Target, YhcG N-terminal domain-containing protein: MDKKLIVRSPLYQELIEAIGRILIEGRSKALQAVNMALVRTNWEIGRYIVEYEQKGNERAEYGAELLNRLSHDLTIAYGKGFSRSNIIYIRKFYLCFPKSETVSPLLSWSHYFEILKADNELEINFYAKQCEQENWSID

Starting binder: DEEYKRILKEFMSLLAEEDFENEEEAEELYSLAQQAKALQPKSSSPAAKIVRRLVREVAEALAKALSQ

Here is the predicted structure of the unmutated complex.
Amino acid sequence: MDKKLIVRSPLYQELIEAIGRILIEGRSKALQAVNMALVRTNWEIGRYIVEYEQKGNERAEYGAELLNRLSHDLTIAYGKGFSRSNIIYIRKFYLCFPKSETVSPLLSWSHYFEILKADNELEINFYAKQCEQENWSID
Amino acid sequence: DEEYKRILKEFMSLLAEEDFENEEEAEELYSLAQQAKALQPKSSSPAAKIVRRLVREVAEALAKALSQ
């Protein structure tokens, strides 16, 4: 059989295009797992911060100072991603979504970082739902 | 270990950029994750457990993405 005839078939071209779409879709879903891993990690860090505060080892009088110290120590130990601002929103993330099952598997940390800037939990939950449904760009 | 700390800092920095559709960056992040897995200490602290899980999960996800 002539390879050129097979390659020029409309059915063969449709097969190549379908395979291409499957490969792109599979890779996109795998890369979503990277985003979810980071989001889950920040959720767990937020949980540990809140639980530490609730145990009273560093009482309310250390609240703002605690976050500054965590930012400094975690940046030295683990590098970028632990700015004071990021830690503030990591803590707020757990407070707004204390059940891990309410965390979207489709949103990146950058999405949550922007959403968490809203003034109250109703707005935060509304924006998270809308962002998930509309796949908003980060800005 | 100073090498582990350097690799982990580079891993966290690249992960924070969140640009993994770029194949070159995804490959670099995977390489850093594999190096971090090989060098990670066996500490039981909560922070170390969180980091080990993150490194493992990112490496697993990228292995799938890059194999396709």
């Amino acid at each position: 059989m002539d390879k050129k005839l097979i390659v020029r078939s409309p059915l063969y071209q449709e097969l190549i295009e379908a395979i291409g779409r499957i490969l792109i879709e599979g890779r996109s879903k795998a890369l979503q797992a990277v985003n979810m891993a980071l989001v889950r990690t920040n959720w767990e860090i937020g949980r540990y911060i809140v639980e530490y505060e609730q145990k009273g080892n560093e009482r309310a009088e250390y609240g703002a100072e605690l976050l500054n110290r965590l930012s400094h120590d975690l940046t030295i130990a683990y590098g970028k991603g632990f700015s004071r601002s990021n830690i503030i929103y990591i803590r707020k993330f757990y407070l707004c979504f204390p059940k891990s099952e309410t965390v979207s598997p489709l949103l990146s940390w950058s999405h949550y970082f922007e959403i968490l800037k809203a003034d109250n939990e109703l707005e935060i939950n509304f924006y998270a739902k809308q962002c998930e449904q509309e796949n908003w760009s980060i800005d | 270990d100073e090498e582990y700390k350097r690799i982990l800092k580079e891993f966290m920095s690249l992960l924070a950029e969140e640009d993994f559709e770029n194949e070159e960056e995804a490959e670099e992040l995977y390489s850093l994750a594999q190096q971090a897995k090989a060098l990670q200490p066996k500490s039981s602290s909560p922070a170390a457990k969180i980091v080990r899980r993150l490194v493992r999960e990112v490496a697993e996800a990228l292995a799938k993405a890059l194999s396709q």

All structures and binding effects described here are computed predictions, not measurements.

## Trial 1: Ser13 and Leu54

S13D+L54Y is predicted to impair binding severely. Binder Ser13 only grazes target Lys80, whereas Leu54, in the binder's third helix, rests against target Ala37 and Thr41. The variant has no reliable modelled placement. Tyrosine may fit poorly against this helical surface, but either replacement could be responsible.

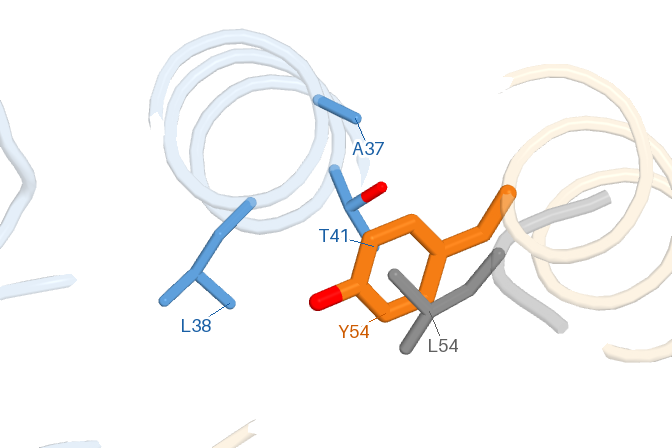
L54Y is shown near target Ala37, Leu38 and Thr41, with the old side chain gray, the new one orange and target residues blue. Throughout, dashed lines are the polar contacts of just the one model drawn; the description keeps to bonds found in a majority of the models.

## Trial 2: Val51 and Val58

V51S+V58N scores far below the starting design, which is still the current lead. These third-helix valines touch target Tyr78 and Val34, respectively. Making both polar plausibly weakens hydrophobic packing, and the model cannot place the variant with confidence.

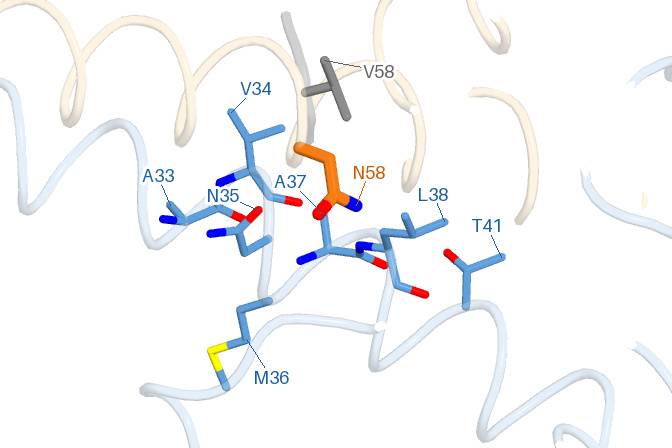
V58N, laid onto the earlier design's pose, is shown near target Val34, Ala37 and Leu38.

## Trial 3: Leu62

L62I is expected to reduce affinity. Both side chains contact target Val34, but nearby binder Ala65 shifts from target Leu31 to Ala30. Isoleucine branches closer to the backbone, which may nudge the end of the helix out of its preferred position.

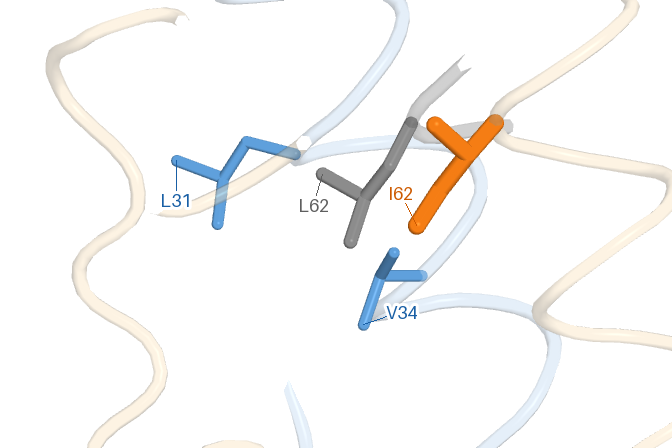
L62I is shown with target Leu31 and Val34.

## Trial 4: Pro46

Predicted affinity is much lower with P46E. Binder Pro46 lies against target Tyr48 at the start of the third helix, and the variant's binding geometry is uncertain. A flexible, charged glutamate is probably a poor substitute for a rigid, nonpolar ring beside an aromatic residue.

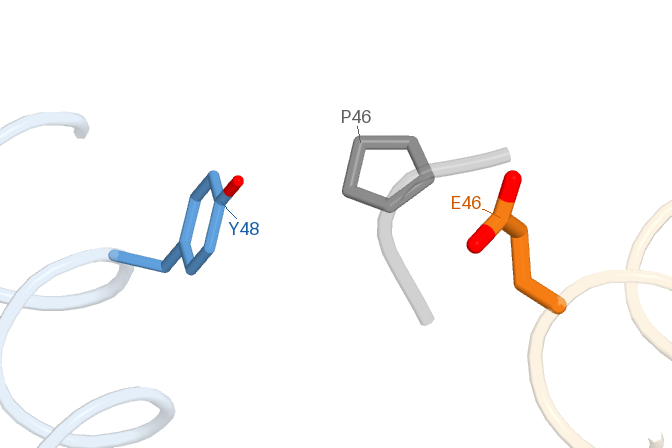
P46E, laid onto the earlier design's pose, is shown with target Tyr48.

## Trial 5: Ala26 and Ala48

A26D+A48S is expected to hurt binding greatly. Binder Ala26, in the second helix, makes no lasting target contact, and Ala48 only brushes target Tyr78. No dependable complex emerges. The contacts do not explain this, although losing helix-favoring alanines could destabilize the binder.

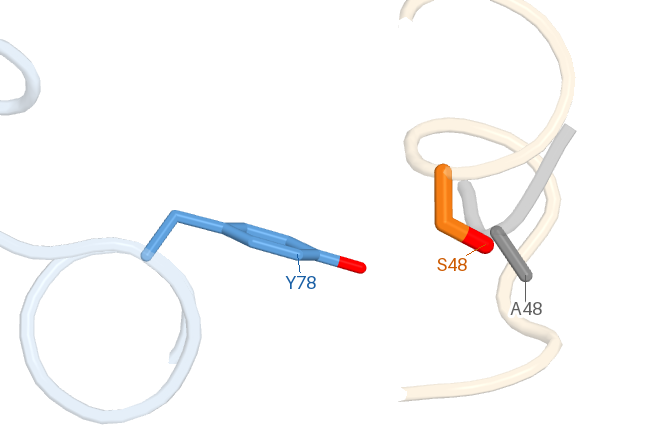
A48S is shown with target Tyr78.

## Trial 6: Leu54

L54I scores far below the current lead. Leucine's fit against target Ala37 and Thr41 gives way to an unresolved binding mode. Because isoleucine has the same size and similar hydrophobicity, shape or helix preference probably matters here.

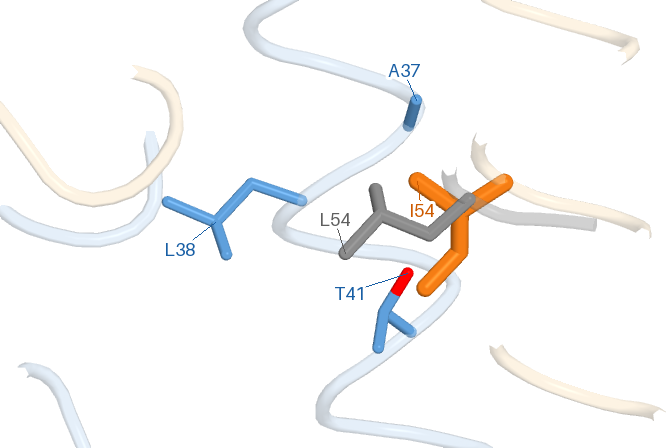
L54I is shown with target Ala37, Leu38 and Thr41.

## Trial 7: Leu54

L54W is expected to reduce affinity sharply, and again the binder cannot be placed reliably. Tryptophan offers more nonpolar surface, but its rigid rings may not fit against target Ala37 and Thr41. Together with the isoleucine result, this suggests a site closely matched to leucine.

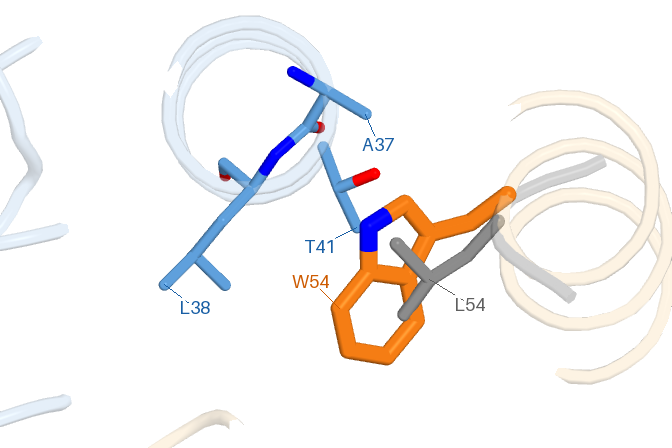
L54W is shown with target Ala37, Leu38 and Thr41.

## Trial 8: Met12 and Ala65

With M12A+A65M, predicted affinity is lower. Met12, in the binder's first helix, contacts target Phe82, while Ala65 meets target Leu31. Shortening Met12 could leave a hydrophobic gap, but the variant's placement is uncertain and the two effects cannot be separated.

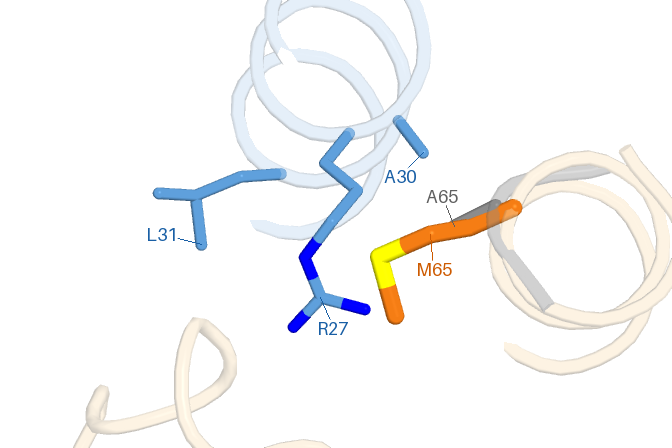
A65M is shown with target Arg27, Ala30 and Leu31.

## Trial 9: Glu18

E18G leaves predicted affinity about the same, so the current lead stays. This binder loop position gives up hydrogen bonds to target Ser108 and Ser110, and binder Phe20 and Ile50 lose touch with target Val34 and Ile45. Binder Ser13 gains a hydrogen bond to the target's Lys80 backbone. That may compensate, or the glutamate's bonds may offer little over those it could make with water.

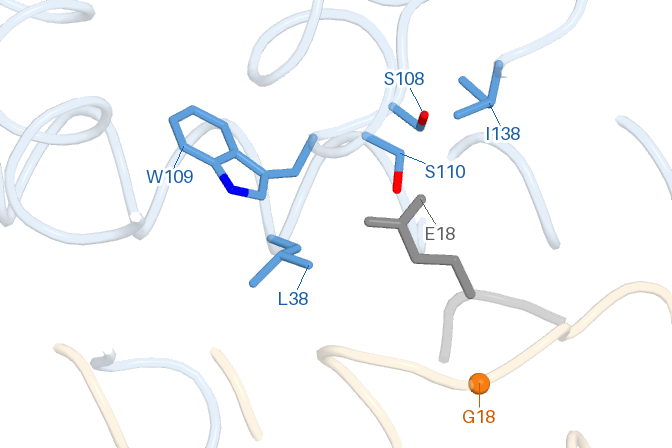
E18G is shown with target Leu38, Ser108, Trp109 and Ser110.

## Trial 10: Glu21 and Glu57

E21A+E57Y is predicted to impair binding substantially. Binder Glu21, in a loop, skims target Arg27 and Leu31, while Glu57 forms a salt bridge with target Arg40. No trustworthy arrangement is found for the variant. Losing the charge pair is a plausible cause, though it is not tested alone.

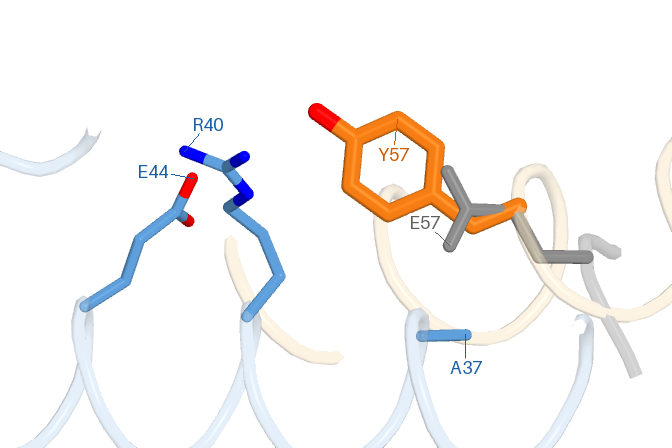
E57Y is shown with target Ala37, Arg40 and Glu44.

## Trial 11: Gln40 and Ala59

Q40M+A59G is expected to help binding and becomes the current lead. Neither binder position, in a loop and the third helix respectively, contacts the target consistently before or after. Binder Lys9 trades target Gly79 for Ala77, and Ile50 loses target Ile45. These shifts do not explain the gain, which may be indirect.

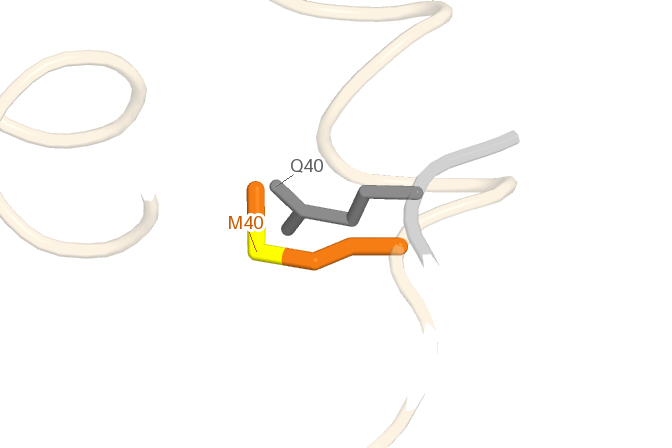
Q40M is shown with no target residue close enough to draw.

## Trial 12: Ala65

A65Y is expected to enhance affinity and is carried forward. Binder Ala65 touches target Leu31 and hydrogen-bonds to Arg27 through its backbone. Tyrosine adds a side-chain hydrogen bond to Arg27 and lies against Arg27, Ala30 and Leu31. Binder Glu18 and Glu21 also settle against target Ser110 and Leu31, respectively. A broad ring with a polar tip appears well suited to this partly charged, partly nonpolar patch.

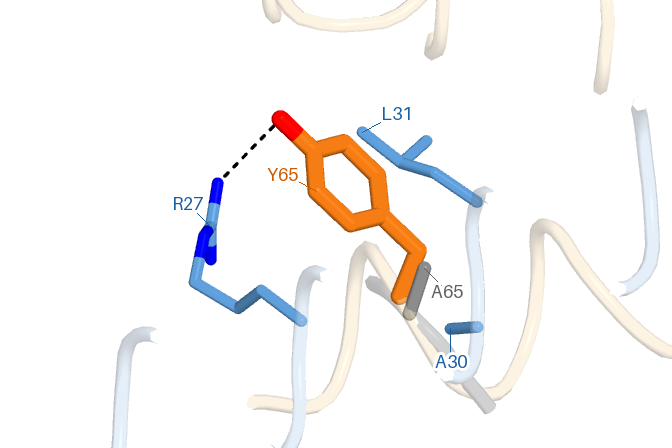
A65Y is shown with target Arg27, Ala30 and Leu31.

## Trial 13: Lys9 and Glu23

K9R+E23I scores below the current lead. Arginine keeps binder Lys9's hydrogen bond to the target's Ile76 backbone and its contacts with Tyr78 and Gly79, but loses Ala77. Isoleucine removes the salt bridge from binder Glu23 to target Arg27. Binder Tyr65 also loses its hydrogen bond to that arginine, and Glu18 loosens against target Ser110. Weaker polar pairing around Arg27 may contribute to the decline.

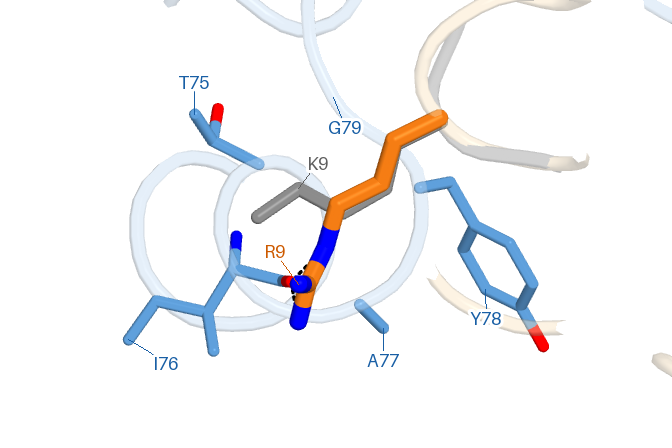
K9R is shown with target Ile76, Ala77, Tyr78 and Gly79.

## Trial 14: Ala16 and Leu54

A16H+L54N is expected to hurt binding considerably. Binder Ala16 hardly reaches target Lys80 and Gly81, whereas histidine contacts both, plus Leu38 and Phe82, and hydrogen-bonds to the Lys80 backbone. Asn54 exchanges leucine's nonpolar contacts for a hydrogen bond to target Thr41. Binder Met12 and Glu18 lose packing against target Phe82 and Ser110. The new bonds probably cannot repay the lost packing, consistent with a preference for Leu54.

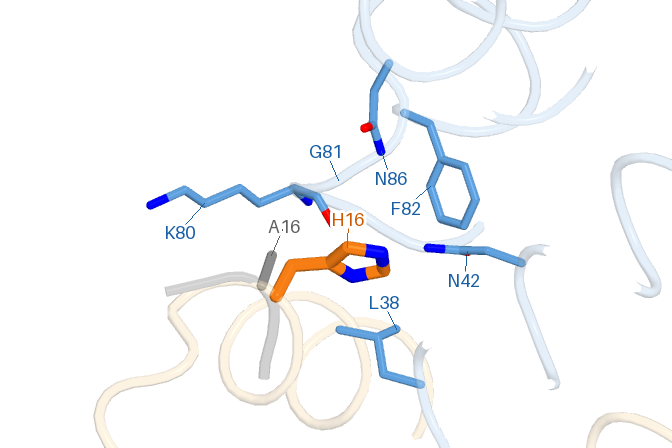
A16H is shown with target Leu38, Lys80, Gly81 and Phe82.

## Trial 15: Phe20 and Ile50

Predicted affinity is higher with F20Y+I50M, which becomes the current lead. In the binder's loop, Tyr20 keeps phenylalanine's contact with target Val34 and also touches and hydrogen-bonds to Asn35. Binder Ile50 reaches target Tyr48, while the longer, flexible methionine extends to Thr41, Glu44 and Ile45 as well. Either gain could outweigh binder Tyr65's lost contact with target Ala30.

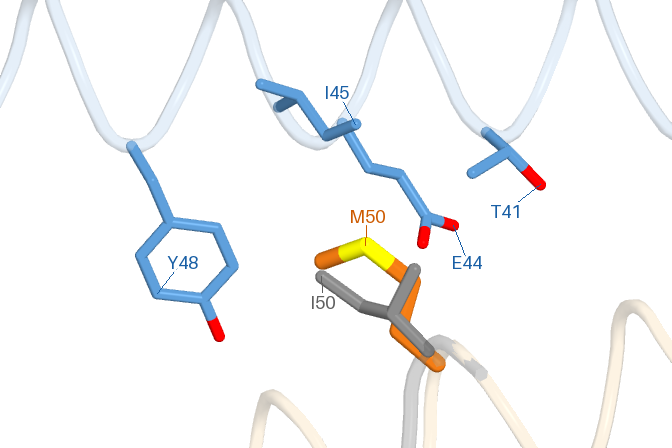
I50M is shown with target Thr41, Glu44, Ile45 and Tyr48.

## Trial 16: Ser13 and Met50

S13T+M50I scores about level with the current lead and is not adopted. Binder Thr13 still touches target Lys80 but lacks serine's hydrogen bond to its backbone. Ile50 retains target Glu44 and Tyr48 while losing Thr41 and Ile45. This tolerance hints that Tyr20 supplied more of the preceding gain, although neither replacement is isolated.

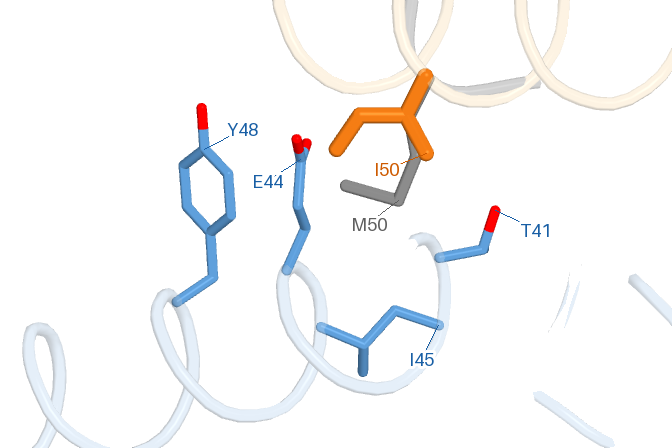
M50I is shown with target Thr41, Glu44, Ile45 and Tyr48.

## Trial 17: Lys9 and Glu23

K9M+E23W is expected to reduce affinity markedly. Binder Met9 retains only target Tyr78, losing the hydrogen bond to the Ile76 backbone. Trp23 leans against target Arg27 but cannot form a salt bridge. Binder Tyr65 again loses its hydrogen bond to Arg27, and Tyr20 no longer lies closely against target Asn35. Losing polar anchors at both sites may explain a larger drop than with K9R+E23I.

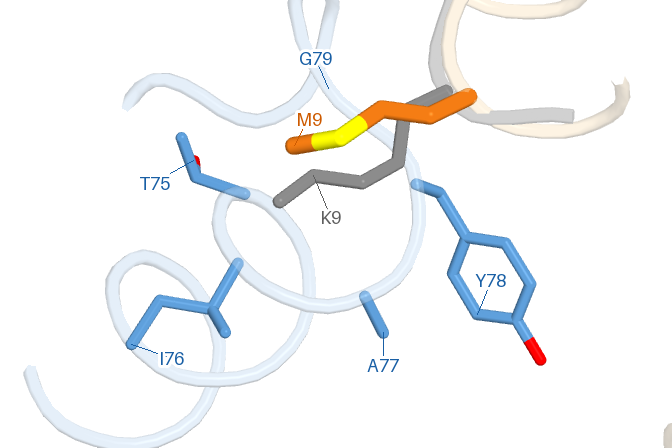
K9M is shown with target Ile76, Ala77, Tyr78 and Gly79.

## What the predictions favor

The best design comes from trial 15, carries F20Y+Q40M+I50M+A59G+A65Y, and scores far above the starting binder, with a confidently modelled interface.

Final binder: DEEYKRILKEFMSLLAEEDYENEEEAEELYSLAQQAKALMPKSSSPAAKMVRRLVREVGEALAKYLSQ

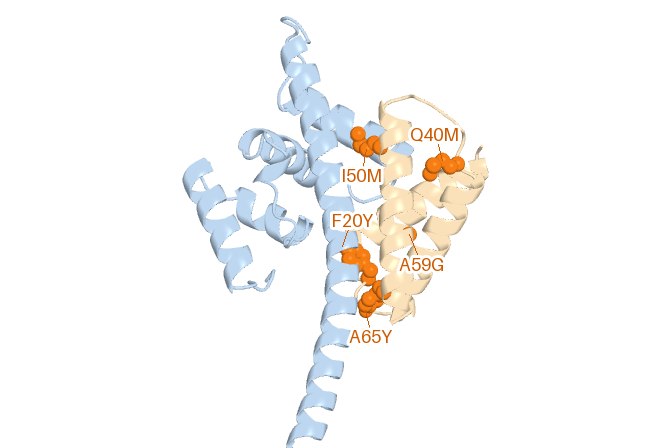
The final complex is shown with the target pale blue, the binder pale orange and side chains that differ from the start as orange spheres.

The predictions favor a closely fitted nonpolar face on the binder's third helix: Leu54 against target Ala37 and Thr41, Val58 and Leu62 against Val34, and Pro46 against Tyr48. Binder position 50 appears to accept methionine or isoleucine. From the first helix, Leu8 and Met12 cover the target's aromatic Tyr78 and Phe82.

Around this core, the favored side chains match the target's polar groups. Binder Tyr65 combines packing with a hydrogen bond to target Arg27, the clearest single gain, and Tyr20 does likewise at Asn35. Paired replacements also support, less directly, acidic binder residues at 23 and 57 facing target Arg27 and Arg40, and a hydrogen-bond donor at 9 for the Ile76 backbone. Binder Glu18 appears dispensable.

The predictions argue against replacing binder Leu54 or Pro46, substituting isoleucine for Leu62, making the third-helix valines polar, or trading salt bridges for hydrophobic bulk.